# Fitting a minibinder to a KTSC domain

The target, a KTSC domain-containing protein from Alphaproteobacteria: MPSTSIRKTEYDPDSKTLSVWFVASGKRYEFENVPPDIYAEFRAAFAKGRYFNDHIRNHFRYRLVPTDDR

The starting binder, 94 residues long: SKAEKRQLRQALREDMYAELAMDNPGYEKIYNAASAAVAAAAGSSSSSGSDEEDEAADRKFNKLVLSYLKKEGLTETYKMFKKLQDKNYAILAQ

The two are predicted to dock like this:
């Protein structure tokens, strides 16, 4: 199922960094030290928002990435 | 199917939560209050319902969330909710 709130995700397995872009706010968040198996489960989830809420949002340190990435 | 659509409605609601709660932690309180109010009003909602009843319950939830957001003065969250609600309605209409 496509998400209407999560516009895009990217994952760097070397740094274990998960990036999530949101639709309404236009904001990008980077989550630190995300294990590859968590990312794989996230990608496979039927309800991506539910998975995010249960397993990612309050489970990893994160930061709001500036729009320009500078 | 009705079961698939009910699942989709819940998934979309939780999808909105993912963004709104990241942007404003106060959304959690609003979401929980609206969810509880709809559950209480529908008392016997665990019984089998029609798609029309599920749609009505969804509209009631959305109306309550918007009302609570306005009451709490969460103007930006209110705007984001309406934008996402419109996208979700478009998906549910397919």
């Amino acid at each position: 199922m496509p998400s209407t709130s999560i516009r895009k995700t990217e994952y760097d397995p070397d740094s274990k960094t998960l990036s999530v872009w949101f639709v309404a706010s236009g904001k990008r968040y980077e989550f630190e030290n995300v294990p590859p198996d968590i990312y794989a489960e996230f990608r496979a989830a039927f309800a991506k928002g539910r998975y995010f809420n249960d397993h990612i949002r309050n489970h990893f340190r994160y930061r709001l990435v500036p729009t320009d990435d500078r | 199917s009705k079961a698939e659509k009910r699942q989709l409605r819940q998934a979309l609601r939780e999808d909105m939560y993912a963004e709104l709660a990241m942007d404003n932690p106060g959304y959690e309180k609003i979401y929980n209050a609206a969810s509880a109010a709809v559950a209480a009003a529908a008392g016997s909602s665990s019984s089998s319902g029609s798609d029309e009843e599920d749609e009505a319950a969804d509209r009631k939830f959305n109306k309550l969330v918007l009302s609570y957001l306005k009451k709490e003065g969460l103007t930006e969250t209110y705007k984001m909710f309406k934008k996402l609600q419109d996208k979700n309605y478009a998906i549910l209409a397919q």

The binder's first helix covers most of the site. Its Asp15 hydrogen-bonds to the target's N-terminal loop, Glu19 meets the target loop carrying Ala24 and Ser25, and Met22 nestles among aromatic rings. The fourth helix also lies against both loops.

All effects on binding described here come from structure prediction, not laboratory measurement. Each round mutates the running best, initially the starting binder, and is judged against it. Only improvements carry forward.

## The first helix and the target's loops

Weaker or stronger: the binder with leucine in place of both Asp15 and Ala18? Much weaker, the prediction says. Asp15 originally hydrogen-bonds to target Ser3, Thr4, Ser5 and Gly49, while Ala18 rests on target Phe52. The variant cannot be placed reliably, so lost hydrogen bonds and crowding are only plausible causes.

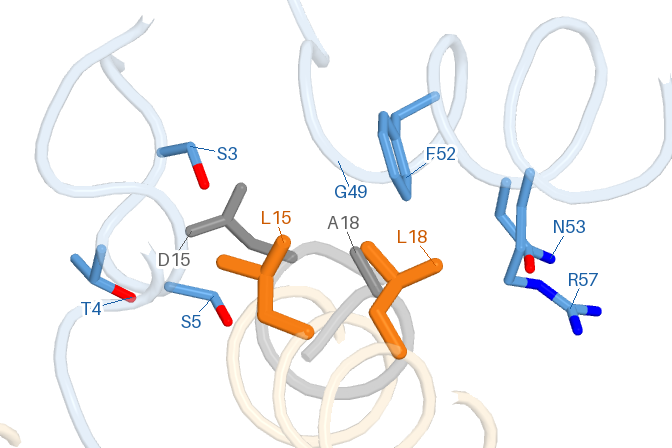
Leucines at 15 and 18 near target Ser3 and Phe52, with old side chains gray, new ones orange and target residues blue. Throughout, dashed lines are the polar contacts of just the one model drawn; the description keeps to bonds found in a majority of the models.

Suppose the binder has proline in place of Glu19 and glycine in place of Ala21: what happens to binding? It probably weakens sharply. Proline keeps contact with target Phe22 but loses glutamate's hydrogen bonds to Ala24 and Ser25, and glycine scarcely reaches target Arg57. Both residues also tend to destabilise helices.

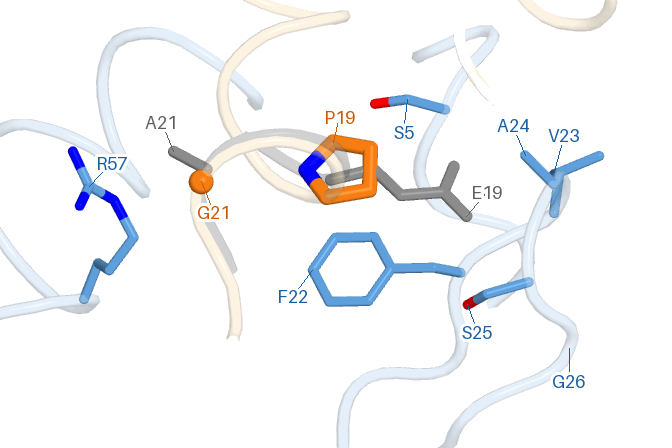
Proline at 19 and glycine at 21, with target Phe22, Ser25 and Arg57.

Would you expect arginine in place of Leu8 and isoleucine in place of Asp15 to destabilise the complex? Yes, it is likely far less stable. Arg8 only grazes target Met1, where leucine sat snugly. Ile15 keeps a backbone hydrogen bond to target Ser5, but its nonpolar contacts with Ile6 and Gly49 may poorly replace aspartate's side-chain bonds.

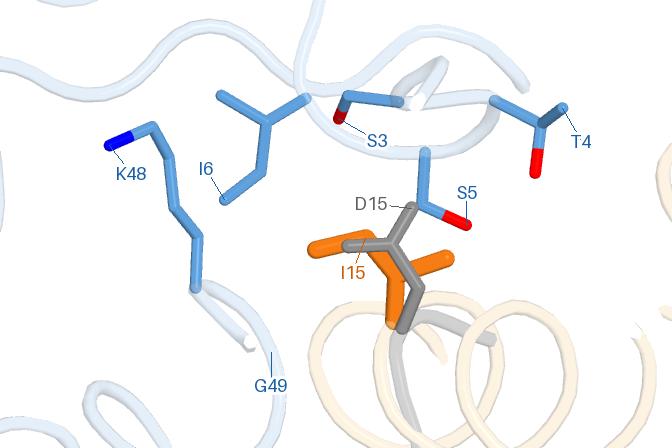
Isoleucine in place of Asp15, beside target Ser5, Ile6 and Gly49.

Can you tell whether glutamine in place of Ala21 and leucine in place of Lys87 damage the interface? They likely benefit binding, and both join the running best. Gln21 keeps the contact with target Arg57, position 87 shifts from target Val23 to Thr4, and binder Asp15 gains a hydrogen bond to target Ser5. Either mutation could be responsible.

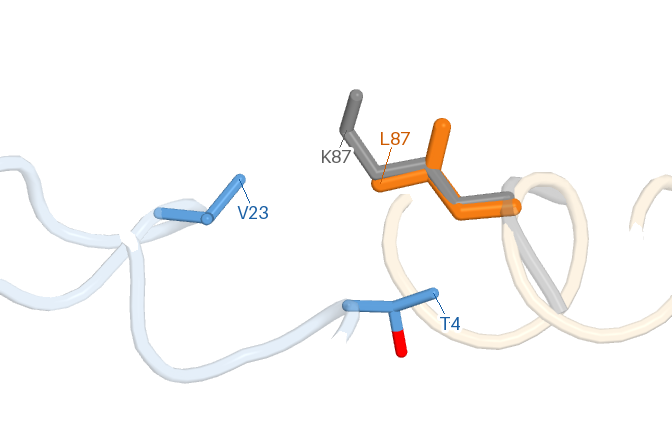
Leucine in place of Lys87, with target Thr4 and Val23.

## Charged partners around the site

Is binding weaker or stronger with aspartate in place of Glu14 and isoleucine in place of Met16? Stronger, by prediction, and both carry forward. The shorter Asp14 retains the salt bridge to target Arg50, and binder Ala18 gains contact with target Gly49. Positions 15 and 16 lose hydrogen bonds to target Ser5, however, so the contacts do not clearly explain the gain.

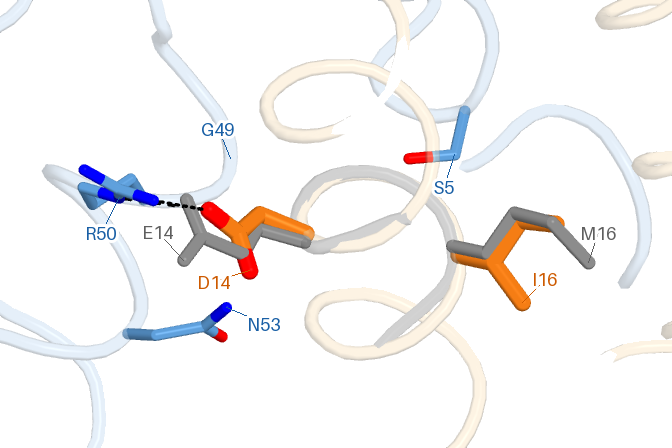
Aspartate at 14 and isoleucine at 16, near target Ser5, Arg50 and Asn53.

Suppose glutamate returns in place of Asp14, with phenylalanine in place of Leu84: how does binding respond? It probably falls steeply. Glu14 touches target Arg50 without the salt bridge, and Phe84 lacks leucine's contact with target Val23. Since earlier designs accommodate Glu14, the bulky ring is the likelier culprit, though it is not tested alone.

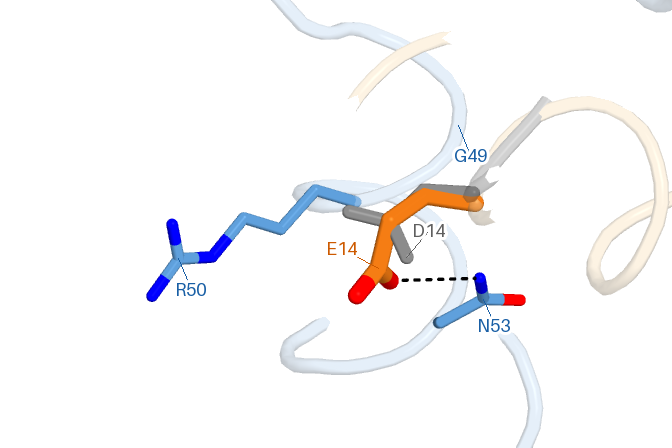
Glutamate in place of Asp14, beside target Arg50 and Asn53.

Would you expect serine in place of Glu19 and threonine in place of Ile91 to loosen the complex? Yes, a large loss is predicted. Serine seems too short to hydrogen-bond with target Ala24 and Ser25, and Thr91 largely gives up contact with target Thr4. The binder shifts, and its Asp14 loses the salt bridge to target Arg50.

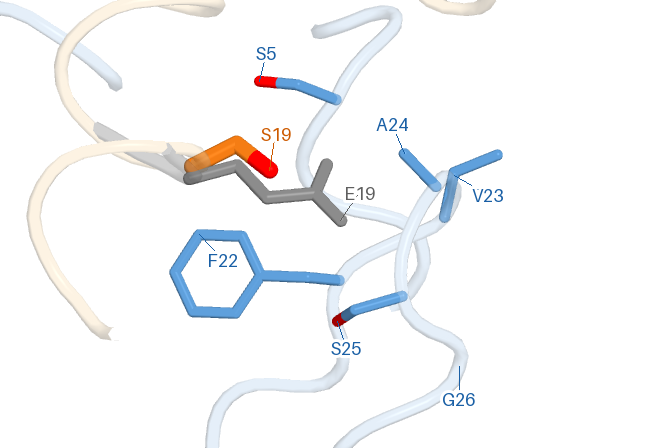
Serine in place of Glu19, with target Phe22, Ala24 and Ser25.

Do methionine in place of Tyr17 and arginine in place of Asp23 damage the interface? Yes, binding likely suffers badly. Methionine preserves the contact with target Asn53. Arginine, though, sets a positive charge beside target Lys27, plausibly turning aspartate's salt bridge into repulsion.

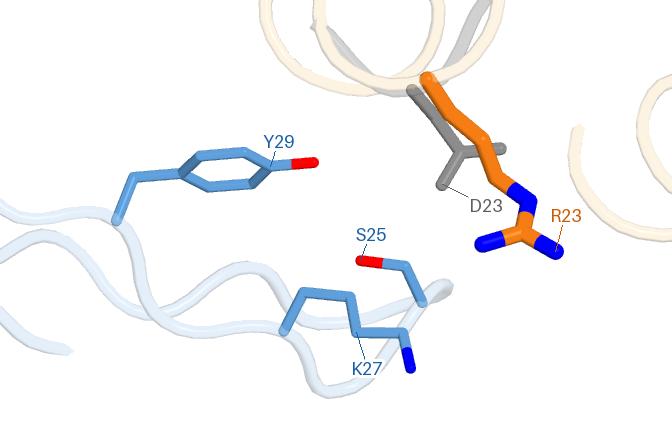
Arginine in place of Asp23, near target Lys27 and Tyr29.

## Around the target's Ala24 and Ser25

Weaker or stronger: the binder with tyrosine in place of both Glu19 and Met80? Far weaker, as modelled. Both original residues lie against target Ala24, where two large rings may not fit. With no dependable bound arrangement to inspect, that remains a guess.

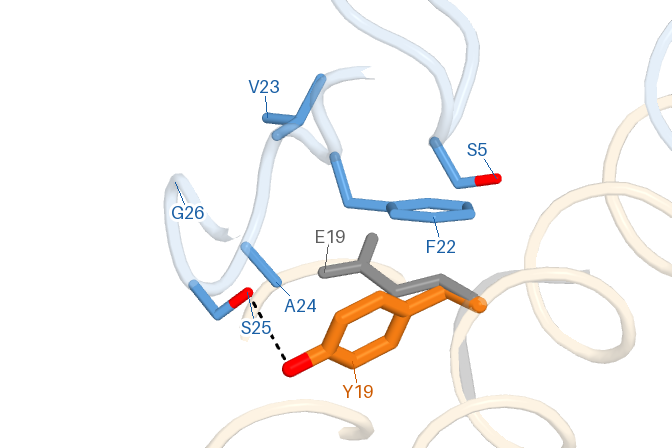
Tyrosine in place of Glu19, with target Phe22 through Gly26.

What happens with arginine in place of Glu19 and asparagine in place of Asp23? Binding probably weakens greatly, and the binder's placement becomes uncertain. Chemistry suggests why: arginine cannot accept hydrogen bonds from the target loop as glutamate can, and neutral asparagine cannot form a salt bridge with target Lys27.

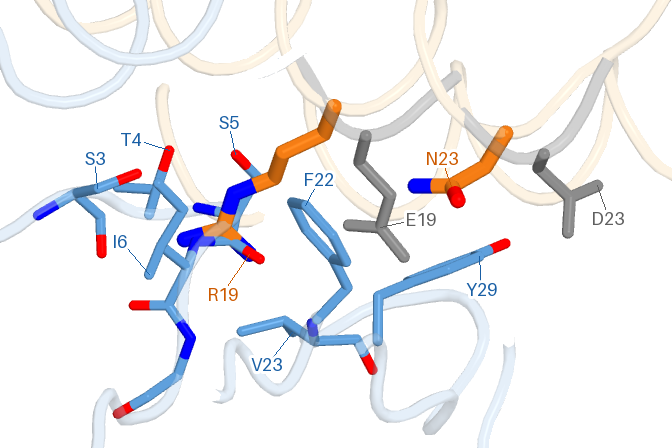
Arginine at 19 and asparagine at 23, overlaid on the earlier design's pose near target Ser5, Phe22 and Tyr29.

Should aspartate in place of Glu19 and alanine in place of Met80 destabilise the complex? Yes, most likely by a wide margin. Asp19 bonds to the backbone of target Val23 and Ala24 instead of Ala24 and Ser25, while Ala80 loses nearly all of methionine's contact with that loop. Keeping the charge is apparently insufficient when both side chains shorten.

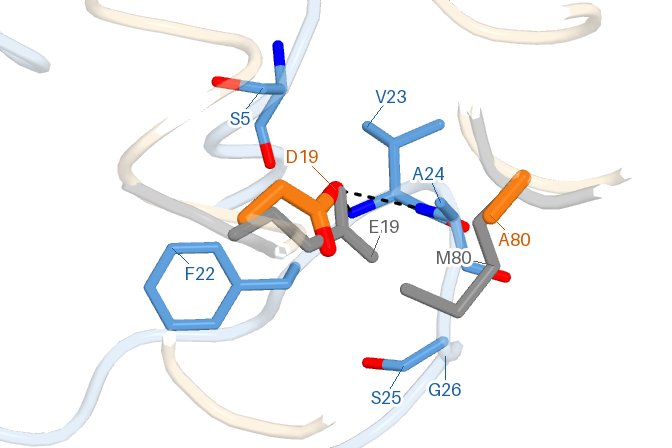
Aspartate at 19 and alanine at 80, beside target Val23, Ala24 and Ser25.

## The periphery and the fourth helix

Can you tell whether arginine in place of Lys5 and glutamine in place of Glu28 harm the interface? They likely help binding, and both enter the running best. Neither binder position touches the target steadily before or after, so the contacts leave this gain unexplained.

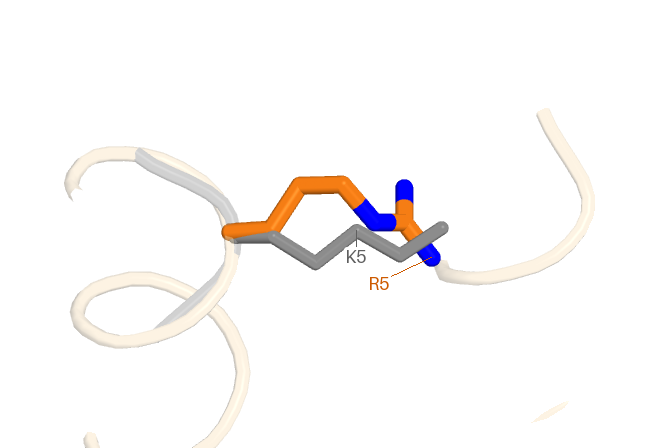
Arginine in place of Lys5, with no target residue near enough to draw.

Is the binder weaker or stronger with aspartate in place of Gln7 and methionine in place of Lys83? Neither: predicted binding is about level, so the running best stands. Asp7 makes only a faint new contact with target Phe46. Methionine leans on target Ala24 as lysine does, suggesting that this contact needs no charge.

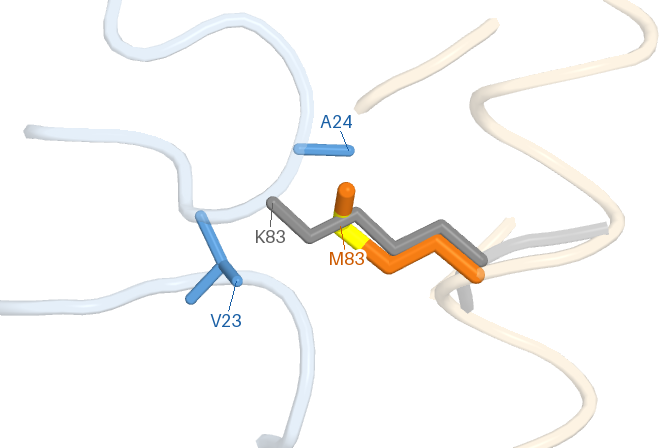
Methionine in place of Lys83, with target Val23 and Ala24.

Suppose a round brings proline in place of Asp23 and isoleucine in place of Leu84: what becomes of binding? It probably drops a long way. Proline removes the salt bridge to target Lys27 and may strain the helix. Isoleucine, branched nearer the backbone than leucine, keeps target Ala24 but loses Ser5 and Val23.

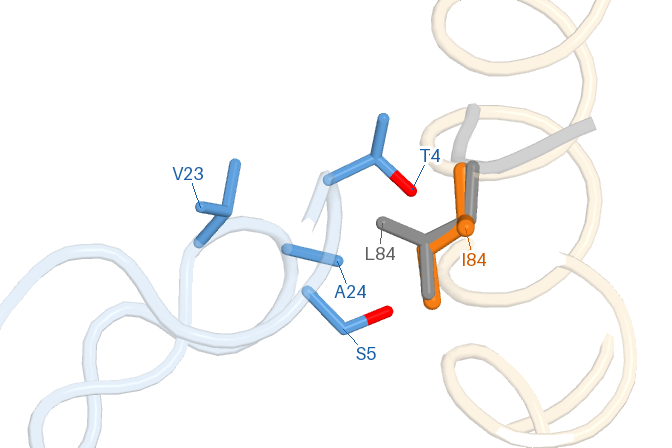
Isoleucine in place of Leu84, near target Ser5, Val23 and Ala24.

Would you expect leucine in place of Glu19 and alanine in place of Leu84 to unsettle the complex? Yes, it is likely much less stable. Leu19 still touches target Phe22 and Ala24 but cannot supply glutamate's hydrogen bonds. Ala84 merely brushes target Ala24, so polar and nonpolar losses may both contribute.

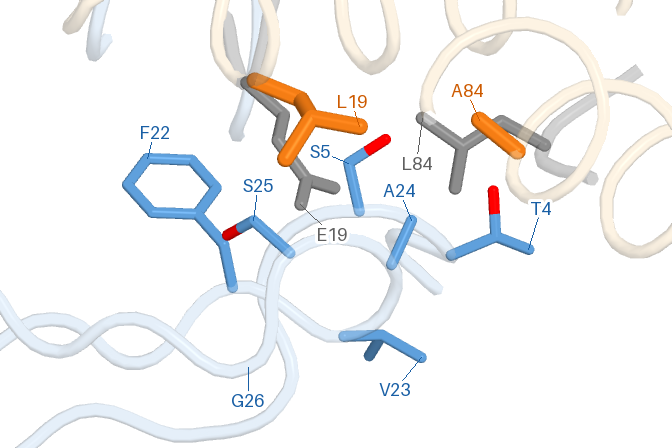
Leucine at 19 and alanine at 84, with target Ser5, Phe22 and Ala24.

## The target's N-terminus and aromatic patch

Do glutamate in place of Asp15 and isoleucine in place of Leu87 damage the interface? No, binding likely holds about steady, and the running best is unchanged. Glu15 preserves the hydrogen bonds to target Ser3, Thr4 and Gly49 and adds bonding to Ser5, while Ile87 sits more fully against Thr4. Extra contacts need not mean a predicted gain.

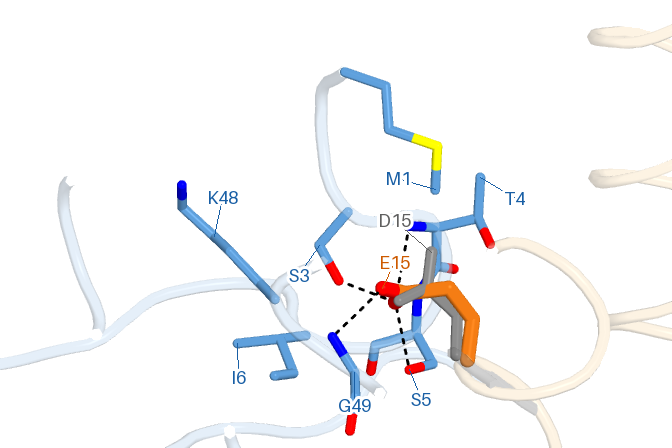
Glutamate in place of Asp15, among target Met1, Ser3, Ser5 and Gly49.

Weaker or stronger: the binder with threonine in place of Glu19 and tyrosine in place of Met22? Much weaker in the prediction, which yields no trustworthy docking. Flexible Met22 fits among target Phe22, Tyr29, Phe31, Phe52, Arg57 and Tyr62, where a rigid ring might clash. Threonine may also fall short of glutamate's bonding partners.

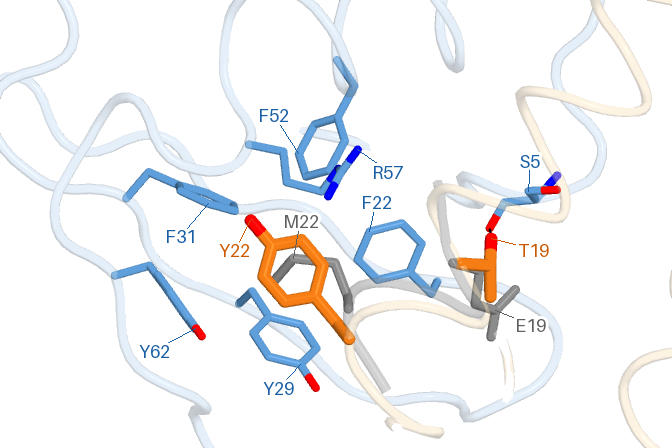
Tyrosine at 22 and threonine at 19, with target Phe22, Tyr29, Phe31 and Phe52.

## The whole interface

The best design carries Arg5, Asp14, Ile16, Gln21, Gln28 and Leu87. It is predicted to bind far better than the starting binder, with a confidently modelled interface.

Its sequence: SKAERRQLRQALRDDIYAELQMDNPGYQKIYNAASAAVAAAAGSSSSSGSDEEDEAADRKFNKLVLSYLKKEGLTETYKMFKKLQDLNYAILAQ

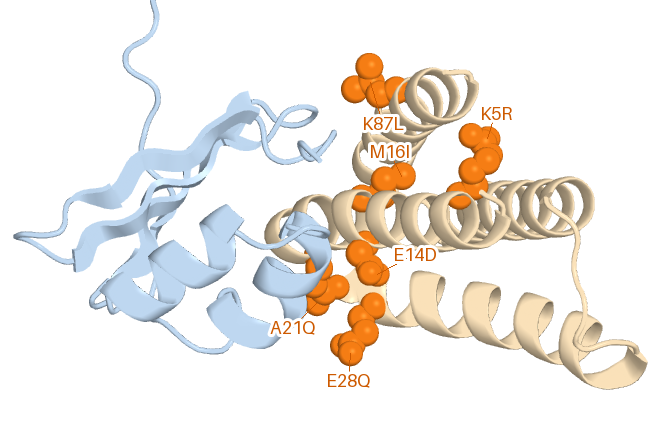
The final complex, with the target pale blue, the binder pale orange and side chains that differ from the start as orange spheres.

The predictions favor a first helix that presents acidic side chains to the target's polar groups: aspartate or glutamate at 15 for the N-terminal loop, glutamate at 19 for Ala24 and Ser25, and aspartate at 23 for Lys27. The best design also sets Asp14 against target Arg50 and Gln21 against target Arg57.

For nonpolar contact, they favor keeping the binder's small Ala18, its flexible Met22 in the aromatic patch, and Met80, Leu84 and Ile91 against the loops. Binder positions 83 and 87 appear more forgiving.

Because the mutations come in pairs, these individual preferences are inferences. Still, every variant replacing Glu19 or Leu84 is predicted to bind far worse, and the predictions also argue against hydrophobic residues at 15, positive charge at 23 and proline in the first helix.